# Binder edits against an ANTAR domain-containing protein from Streptomyces

Target sequence: MSTDANTSATSMSATSTSAPAAGENEAVAELQGEVEQLRQAVWAHATVDQAIGVIVALGRLSPEAAWDVIRNASMHTNTKLRDVAQQIITFATTGDVPKEFRREIKRQMQREQESAARTTAEQ

Starting binder sequence: DDDDDDDVDFLDFFFDEGEIIKHIKKVAAEREKNHREKIRPIEEKIEKVKDKNPEIVQLLQEKISLHTQQFLNFFKILLLVEKKIKKKKN

Predicted starting complex, target first:
């Protein structure tokens, strides 16, 4: 009952949605900003997310370990994350990627596989 | 045991294709569950405001769409890899 009395005058939804001026525009603008930030993040990470899926499958790794494979390969070769990820996707789809890239990904996957096996044995 | 093995097909890294497919399905199921748990609270918020706040509803629906796109990017590539593995077994 008291909650209903609050909504009779000042409920956040009533003010946020219908006001033509400041209050409603501010709430909508904040959510619009959240959506735009999410859109940019989804776009920026789309290639990396796909590459993580490839490494999960190829290395039988968790998504977190697959991310480490990609990140470590990027750092070790001074190659942008997105470019490493794109090469992983290209390899999975066409197979046409440089020899040194295949060697580097194999090394990083082996490191993560060995780390996972060590952790399981220590449990 | 030679560097020449580095020139082989990416899928030749695997010795047990059945275990790989099982792993793909396990990870896909976990990601689908996590996606549903992420979306559910947004859907509940939409139901609370859908008759009062059409612009907010539209923005929340876009948020769901973006989270779903992110999930589908990961899921789509897992399915492509699974298909390629099954094709190679033939």
């Amino acid at each position: 009952m008291s909650t209903d009395a609050n909504t009779s005058a000042t409920s956040m939804s009533a003010t946020s949605t219908s006001a033509p001026a400041a209050g409603e525009n501010e709430a909508v603008a904040e959510l619009q900003g959240e959506v735009e930030q999410l859109r940019q993040a989804v776009w920026a990470h789309a290639t990396v997310d796909q590459a993580i899926g490839v490494i999960v499958a190829l290395g039988r790794l968790s998504p977190e370990a697959a991310w480490d494979v990609i990140r470590n390969a990027s750092m070790h070769t001074n190659t942008k994350l997105r470019d490493v990820a794109q090469q992983i996707i290209t390899f999975a789809t066409t197979g046409d990627v440089p020899k040194e890239f295949r060697r580097e990904i194999k090394r990083q996957m082996q490191r993560e596989q060995e780390s996972a096996a060590r952790t399981t044995a220590e449990q | 045991d030679d560097d020449d093995d580095d020139d082989v097909d990416f899928l030749d890294f695997f010795f047990d294709e059945g275990e790989i497919i099982k792993h793909i399905k396990k990870v896909a199921a976990e990601r689908e569950k996590n996606h549903r748990e992420k979306i559910r609270p947004i859907e509940e918020k939409i139901e609370k405001v859908k008759d009062k706040n059409p612009e907010i509803v539209q923005l929340l629906q876009e948020k769901i769409s973006l989270h779903t796109q992110q999930f589908l990017n990961f899921f789509k590539i897992l399915l492509l890899v699974e298909k390629k593995i099954k094709k190679k077994k033939n």

All structures and binding effects described here are computed predictions, and none has been measured.

## The first helix near target Phe91

Round 1 makes D9L in the binder's first helix, where Asp9 only grazes target Phe91. Following this edit, the complex shows improved predicted binding, and the variant becomes the working design. Leu9 is just as marginal a contact, but on the binder's third helix Asn73 now meets target Ala46, Lys76 meets Gln50, and Ile77 trades Gly53 for Ile89. Leucine favors helices more than aspartate does, so an indirect effect is possible, but the local contacts do not explain the gain.

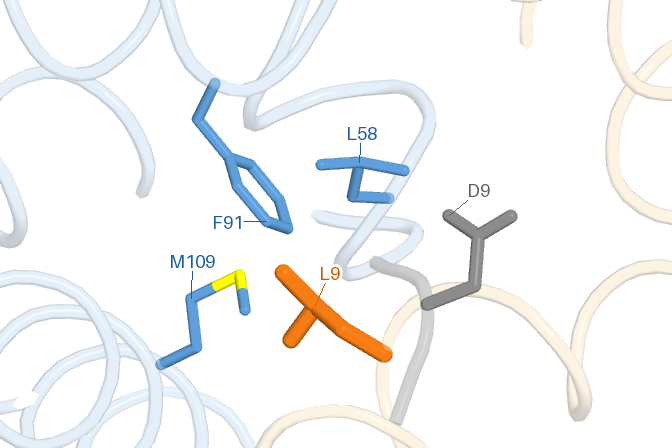
D9L is shown near target Leu58, Phe91 and Met109, with the old side chain gray, the new one orange and target residues blue. In every panel, a dashed line is a polar contact in that particular model; the text goes by what most predictions agree on, which may be fewer bonds.

Round 2 tries L9E, replacing the leucine that brushes target Phe91. With glutamate in the binder, predicted affinity holds, and Leu9 stays. Glu9 also skims Phe91, while binder Phe10 gains contact with target Ala92. Since glutamate is charged but comfortable in a helix, the earlier gain probably does not come simply from removing a charge.

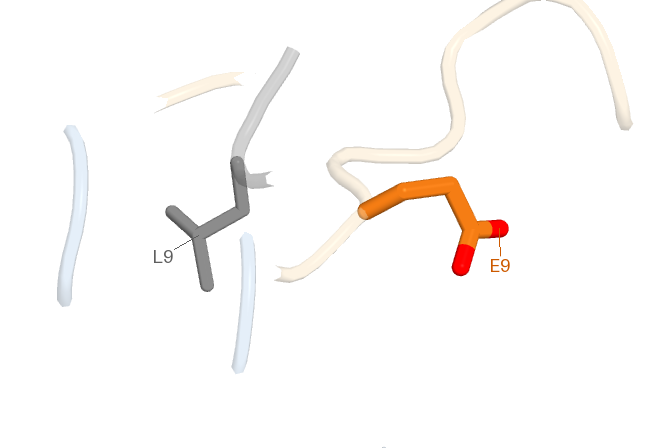
L9E is shown with no target residue near enough to draw.

## The central interface and its margins

Round 3 introduces N73F on the third helix, where Asn73 rests against target Ala46. The variant is predicted to bind less strongly than the working design and is set aside. Phe73 lies against target Gln50, and binder Gln70 gains a hydrogen bond to Asp49. However, binder Gln69, Phe74 and Lys76 lose their packing on target Val42, Val56 and Gln50, respectively. In this background, the ring seems to fit only at its neighbors' expense.

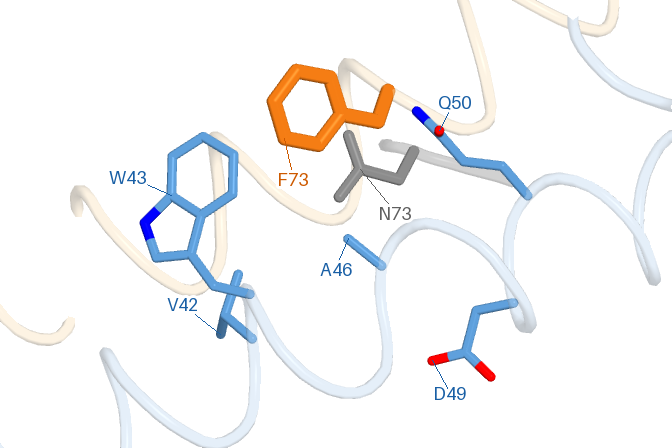
N73F is shown with target Val42, Trp43, Ala46, Asp49 and Gln50.

Round 4 combines L9E and N73F, replacing the binder residues that graze target Phe91 and rest on Ala46. Following these edits, the modelled complex shows impaired binding, and neither is kept. Glu9 has no lasting contact, and Phe73 hardly reaches Gln50. Binder Val81 and Lys84 gain packing on target Ala57 and Ala92, but the losses of round 3 recur. The two preceding rounds point to N73F as the likely cause.

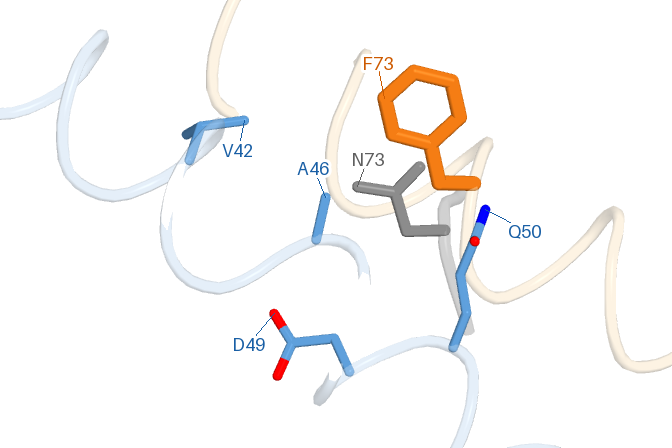
N73F is shown with target Val42, Ala46, Asp49 and Gln50.

Round 5 makes V27A in the second helix, where Val27 sits against target Val56. When alanine takes its place, predicted affinity falls sharply, and Val27 is retained. Ala27 scarcely reaches Val56, and no other contact changes. Removing valine's methyl groups probably leaves a gap in a close hydrophobic fit.

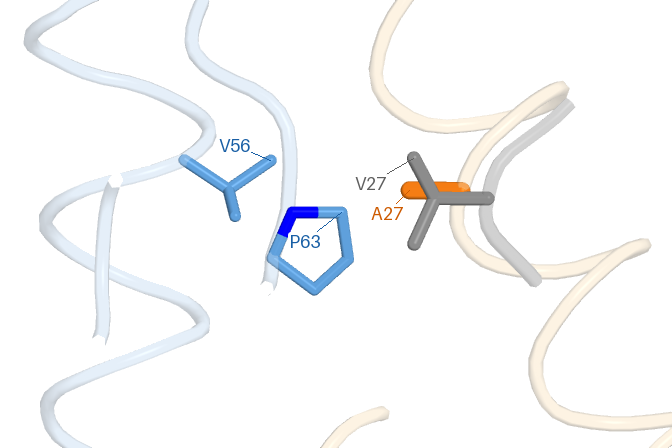
V27A is shown with target Val56 and Pro63.

Round 6 pairs F10V with I77Y. Binder Phe10 lies against target Phe91, and Ile77 against Gln50, Val54, Ile89 and Thr93. The variant is predicted to bind more strongly and becomes the working design, carrying both edits forward. Val10 makes no persistent contact, while Tyr77 keeps Gln50, Ile89 and Thr93 but loses Val54. Binder Asn73 now packs against and hydrogen-bonds to target Gln50, and binder His23 gains packing on Leu61. A ring with a polar tip may suit the mixed surface around position 77, but neither edit is tested alone, so the credit cannot be divided.

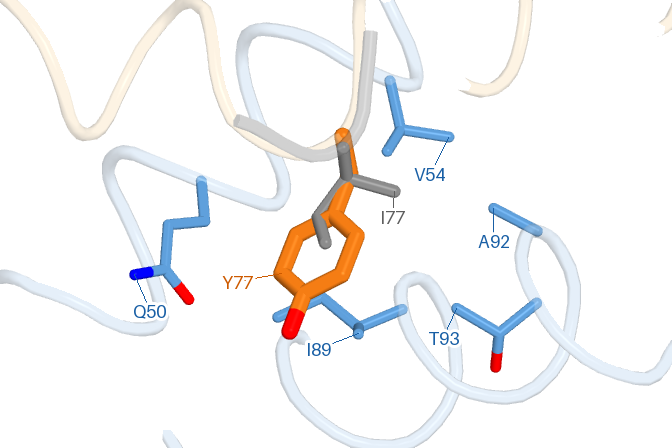
I77Y is shown with target Gln50, Val54, Ile89, Ala92 and Thr93.

Round 7 returns to N73F, with Asn73 now touching target Ala46 and hydrogen-bonded to Gln50. Following the edit, the complex shows essentially unchanged predicted binding, and Asn73 stays. Phe73 spreads across target Val42, Trp43, Ala46 and Gln50, and binder Gln69 also reaches Trp43. This packing may offset the lost hydrogen bond. The neighbors keep their contacts this time, suggesting that the ring's cost depends on the surrounding sequence.

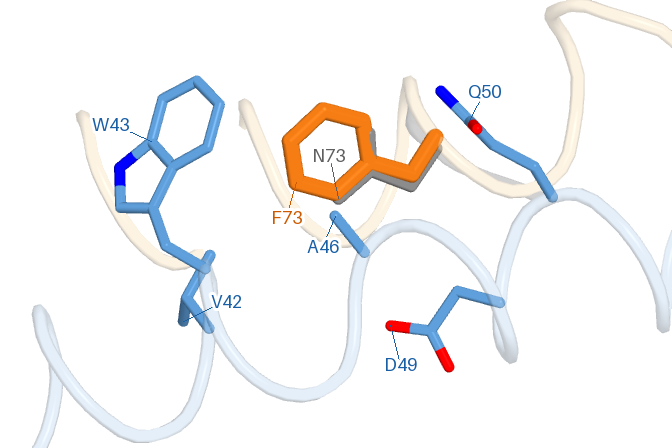
N73F is shown with target Val42, Trp43, Ala46, Asp49 and Gln50.

## The binder's N-terminal edge

Round 8 makes L9E and D12S. Binder Leu9 now rests on target Phe91, while Asp12 only brushes Lys106. With both edits in place, predicted affinity stays level, and neither is adopted. Neither new residue holds a contact, which suggests that the original ones contribute little.

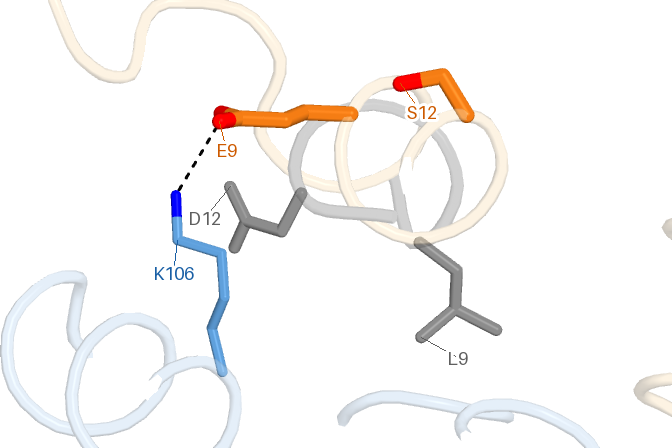
L9E and D12S are shown with target Lys106.

Round 9 combines D6A with L9E, changing a loop aspartate with no stable target contact and the leucine against target Phe91. The variant is expected to bind about as strongly as the working design, which stands. Neither Ala6 nor Glu9 engages the target, so this edge appears to tolerate a repositioned negative charge.

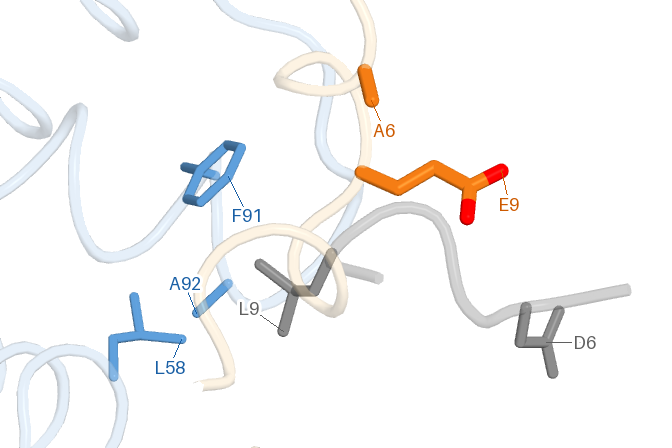
D6A and L9E are shown with target Leu58, Phe91 and Ala92.

## Along the flanks of the interface

Round 10 makes F15V and L59H. Binder Phe15 is a loop residue without a regular partner, whereas Leu59, on the third helix, lies against target Leu31, Gln32 and Val35. Following these edits, modelled binding is about the same, and the working design is kept. Val15 remains unengaged. His59 retains Leu31 and Gln32, loses Val35 and adds a hydrogen bond to Gln32, plausibly an even exchange on a partly polar surface.

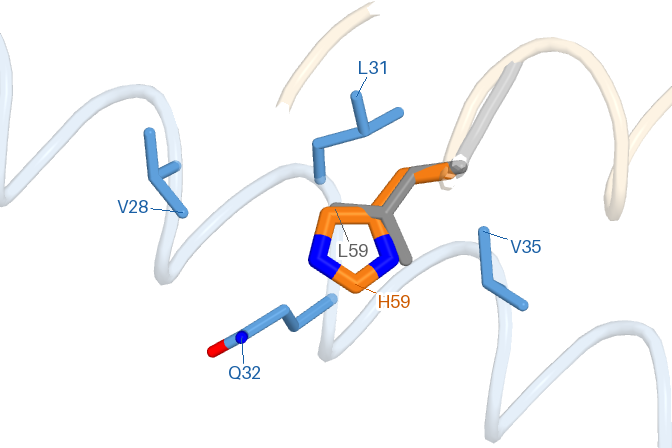
L59H is shown with target Val28, Leu31, Gln32 and Val35.

Round 11 tries E19Q in the second helix, where Glu19 makes glancing contact with target Arg60. With glutamine there, predicted affinity holds, and the edit is not retained. Gln19 settles against Arg60. Glu19 forms no salt bridge with that arginine, which may explain why its charge is dispensable.

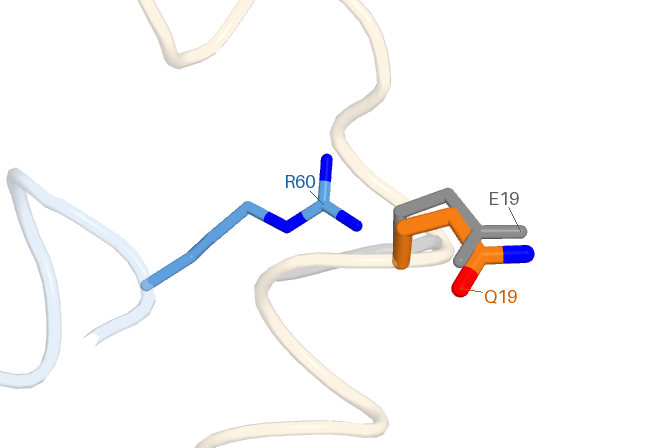
E19Q is shown with target Arg60.

Round 12 introduces V8L and L9I. Binder Val8 has no consistent target contact, and Leu9 touches target Phe91. The variant's predicted binding matches that of the working design, so both edits are dropped. Neither new residue stays against the target, and binder Phe74 loses target Pro63. The exact hydrophobic shape at positions 8 and 9 seems unimportant.

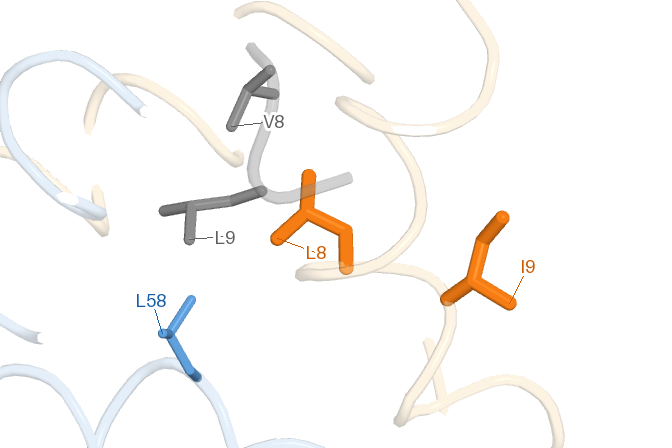
V8L and L9I are shown with target Leu58.

Round 13 tests L9E alone in the present background, again replacing the leucine on target Phe91. Following the edit, the complex shows no clear change in predicted binding, and Leu9 remains. Glu9 grazes Phe91. Binder Asp7 gains a salt bridge to target Lys99, while binder Val8 touches Lys106 and makes a backbone hydrogen bond to Arg102. These additions bring no evident benefit, perhaps because this end of the binder is mobile.

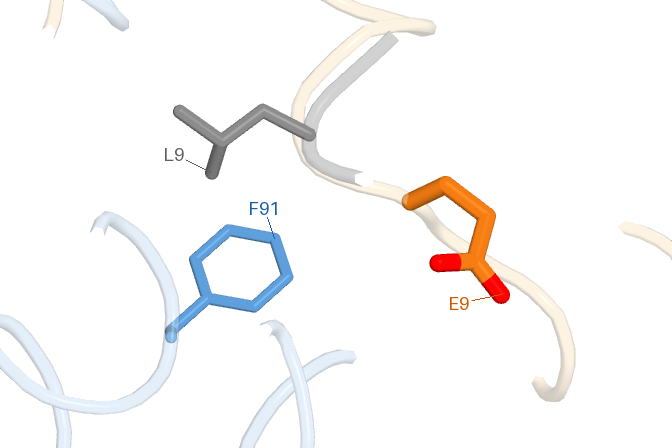
L9E is shown with target Phe91.

Round 14 joins L9E to E55T. Leu9 contacts target Phe91, and Glu55, on the third helix, contacts target Val28. When both are replaced, expected affinity is steady, and the working design stands. Thr55 still meets Val28, suggesting that this contact needs no charge. Glu9 skims Phe91, binder Val8 reaches target Arg102 and Lys106, and binder Val10 reaches Phe91, while binder Phe74 loses Pro63.

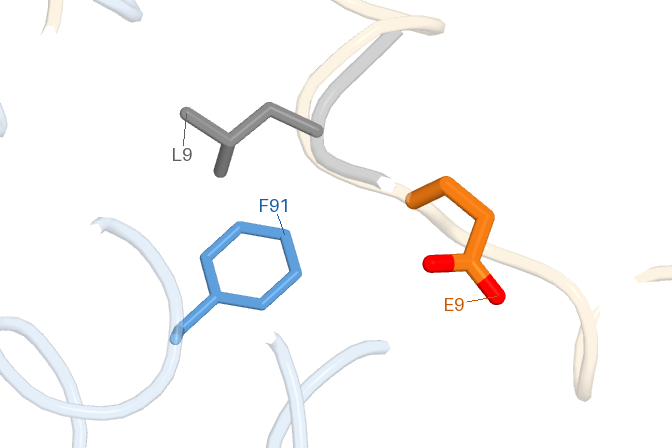
L9E is shown with target Phe91.

Round 15 makes K52S, replacing a second-helix lysine that holds no contact with the target. The variant is predicted to bind as strongly as the working design and is not taken forward. Ser52 is equally uninvolved, as fits a position outside the interface.

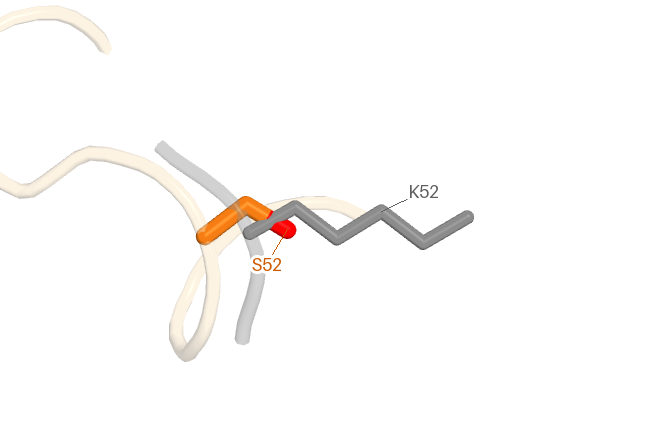
K52S is shown with no target residue close enough to appear.

## The third helix and the binder's outer positions

Round 16 combines N73A and L80A. Binder Asn73 touches target Ala46 and hydrogen-bonds to Gln50, while Leu80 lies on Thr93. Following these edits, computed binding is roughly unchanged, and both original residues stay. Ala73 only brushes target Ala46, Asp49 and Gln50, and Ala80 brushes Ala92. Binder His23 and Phe74 lose packing on target Leu61 and Pro63, and binder Lys84 loses its hydrogen bond to the Ala92 backbone. These contacts, including the Asn73 hydrogen bond, therefore appear less important than the fit of Val27.

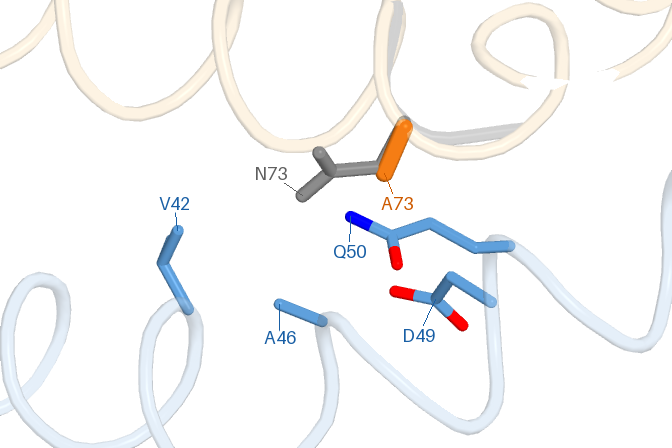
N73A is shown with target Val42, Ala46, Asp49 and Gln50.

Round 17 pairs L9E with F15S, changing the leucine on target Phe91 and an unengaged loop phenylalanine. With these in the binder, predicted affinity holds, and neither is kept. Glu9 grazes Phe91, Ser15 has no partner, and binder Val8 again meets target Arg102 and Lys106, with a backbone hydrogen bond to the arginine. As in round 10, the ring at position 15 seems unnecessary.

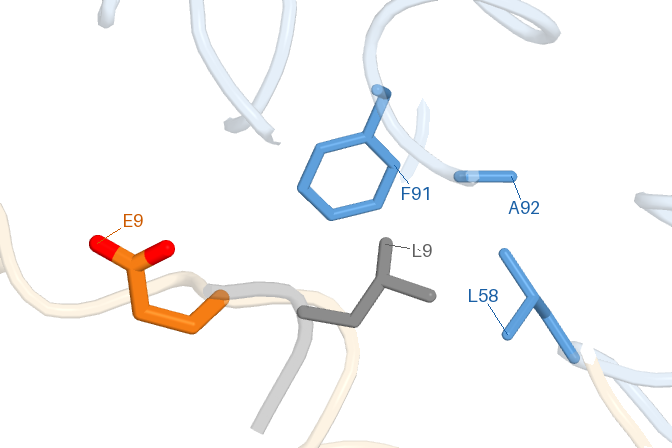
L9E is shown with target Leu58, Phe91 and Ala92.

Round 18 makes G18S in the second helix, at a glycine with no sustained target contact. The variant is expected to bind about as well as the working design, and Gly18 remains. Ser18 also stays clear of the target, and binder Phe13 loses target Lys106 at no apparent cost.

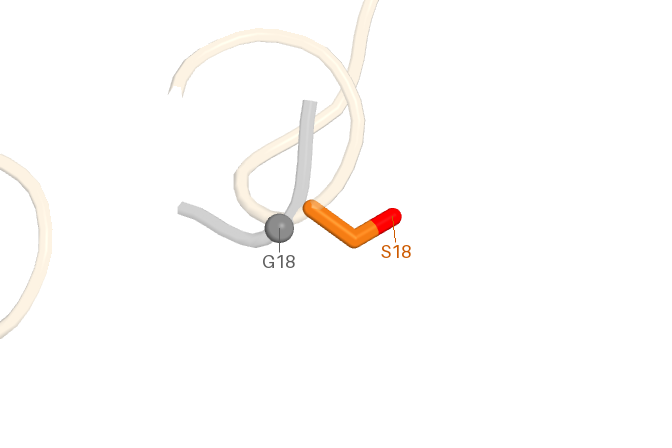
G18S is shown with no target residue within drawing distance.

Round 19 introduces Q70K on the third helix, where Gln70 rests on target Val42. Following the edit, the complex shows unchanged predicted binding, and Gln70 is retained. Lys70 keeps Val42 and forms a salt bridge with target Asp49, while binder Phe13 loses Lys106 and Met109. The ion pair may only repay the cost of displacing water from the charges, or it may be offset by those losses.

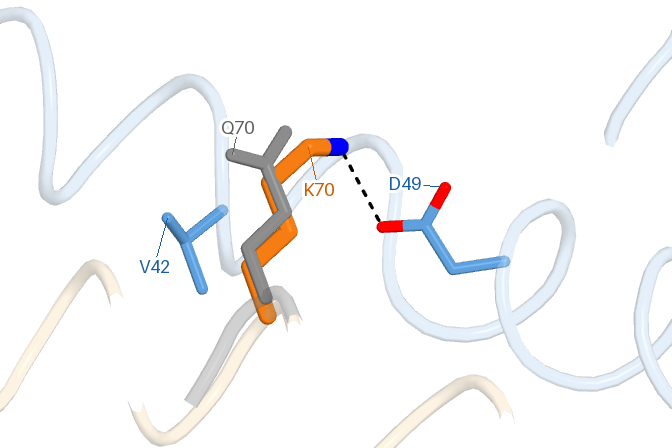
Q70K is shown with target Val42 and Asp49.

## What the target wants from a binder

The best design comes from round 6 and carries D9L, F10V and I77Y. It is predicted to bind far better than the starting binder, with a confidently modelled interface.

Final binder sequence: DDDDDDDVLVLDFFFDEGEIIKHIKKVAAEREKNHREKIRPIEEKIEKVKDKNPEIVQLLQEKISLHTQQFLNFFKYLLLVEKKIKKKKN

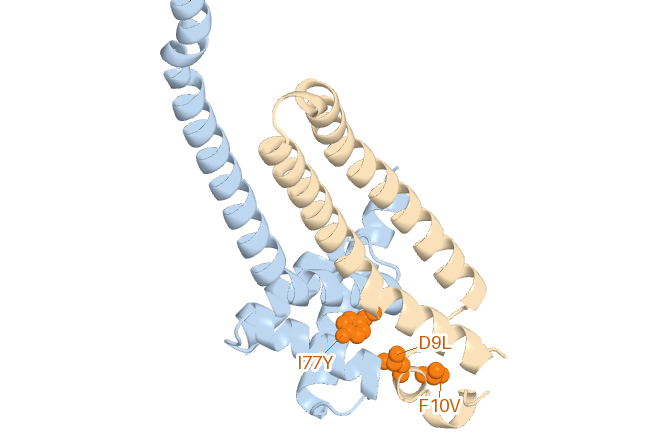
The final complex is shown with the target pale blue, the binder pale orange and side chains that differ from the start as orange spheres.

The predictions favor close hydrophobic packing around target Val56 and Pro63. Binder Val27 has the clearest support, and it shares this patch with Phe74. Nearby, binder Ile24, Leu78 and Val81 cover target Gly53, Ala57 and Leu58, while Ile20 and His23 meet Arg60. Further along the third helix, Ile56, Leu59, Leu60 and Leu66 follow target Val28, Leu31, Val35 and Leu38, flanked by salt bridges from Glu62 to target Arg39 and from Lys63 to target Glu34. Apart from Val27 and Leu59, these binder residues are never edited, so their roles rest on the modelled structure.

Tyr77, against target Gln50, Ile89 and Thr93, is favored in combination with Val10. Position 9 does better with leucine than aspartate, although glutamate serves about as well. Positions 55, 59 and 70 accept the polar alternatives tried, and the edits at 6, 8, 12, 15, 18, 19 and 52 make little predicted difference.

The predictions argue most strongly against shrinking Val27 to alanine. They also discourage phenylalanine at position 73, which is harmful in one background and neutral in another, and they give no reason to add a hydrogen bond or salt bridge for its own sake.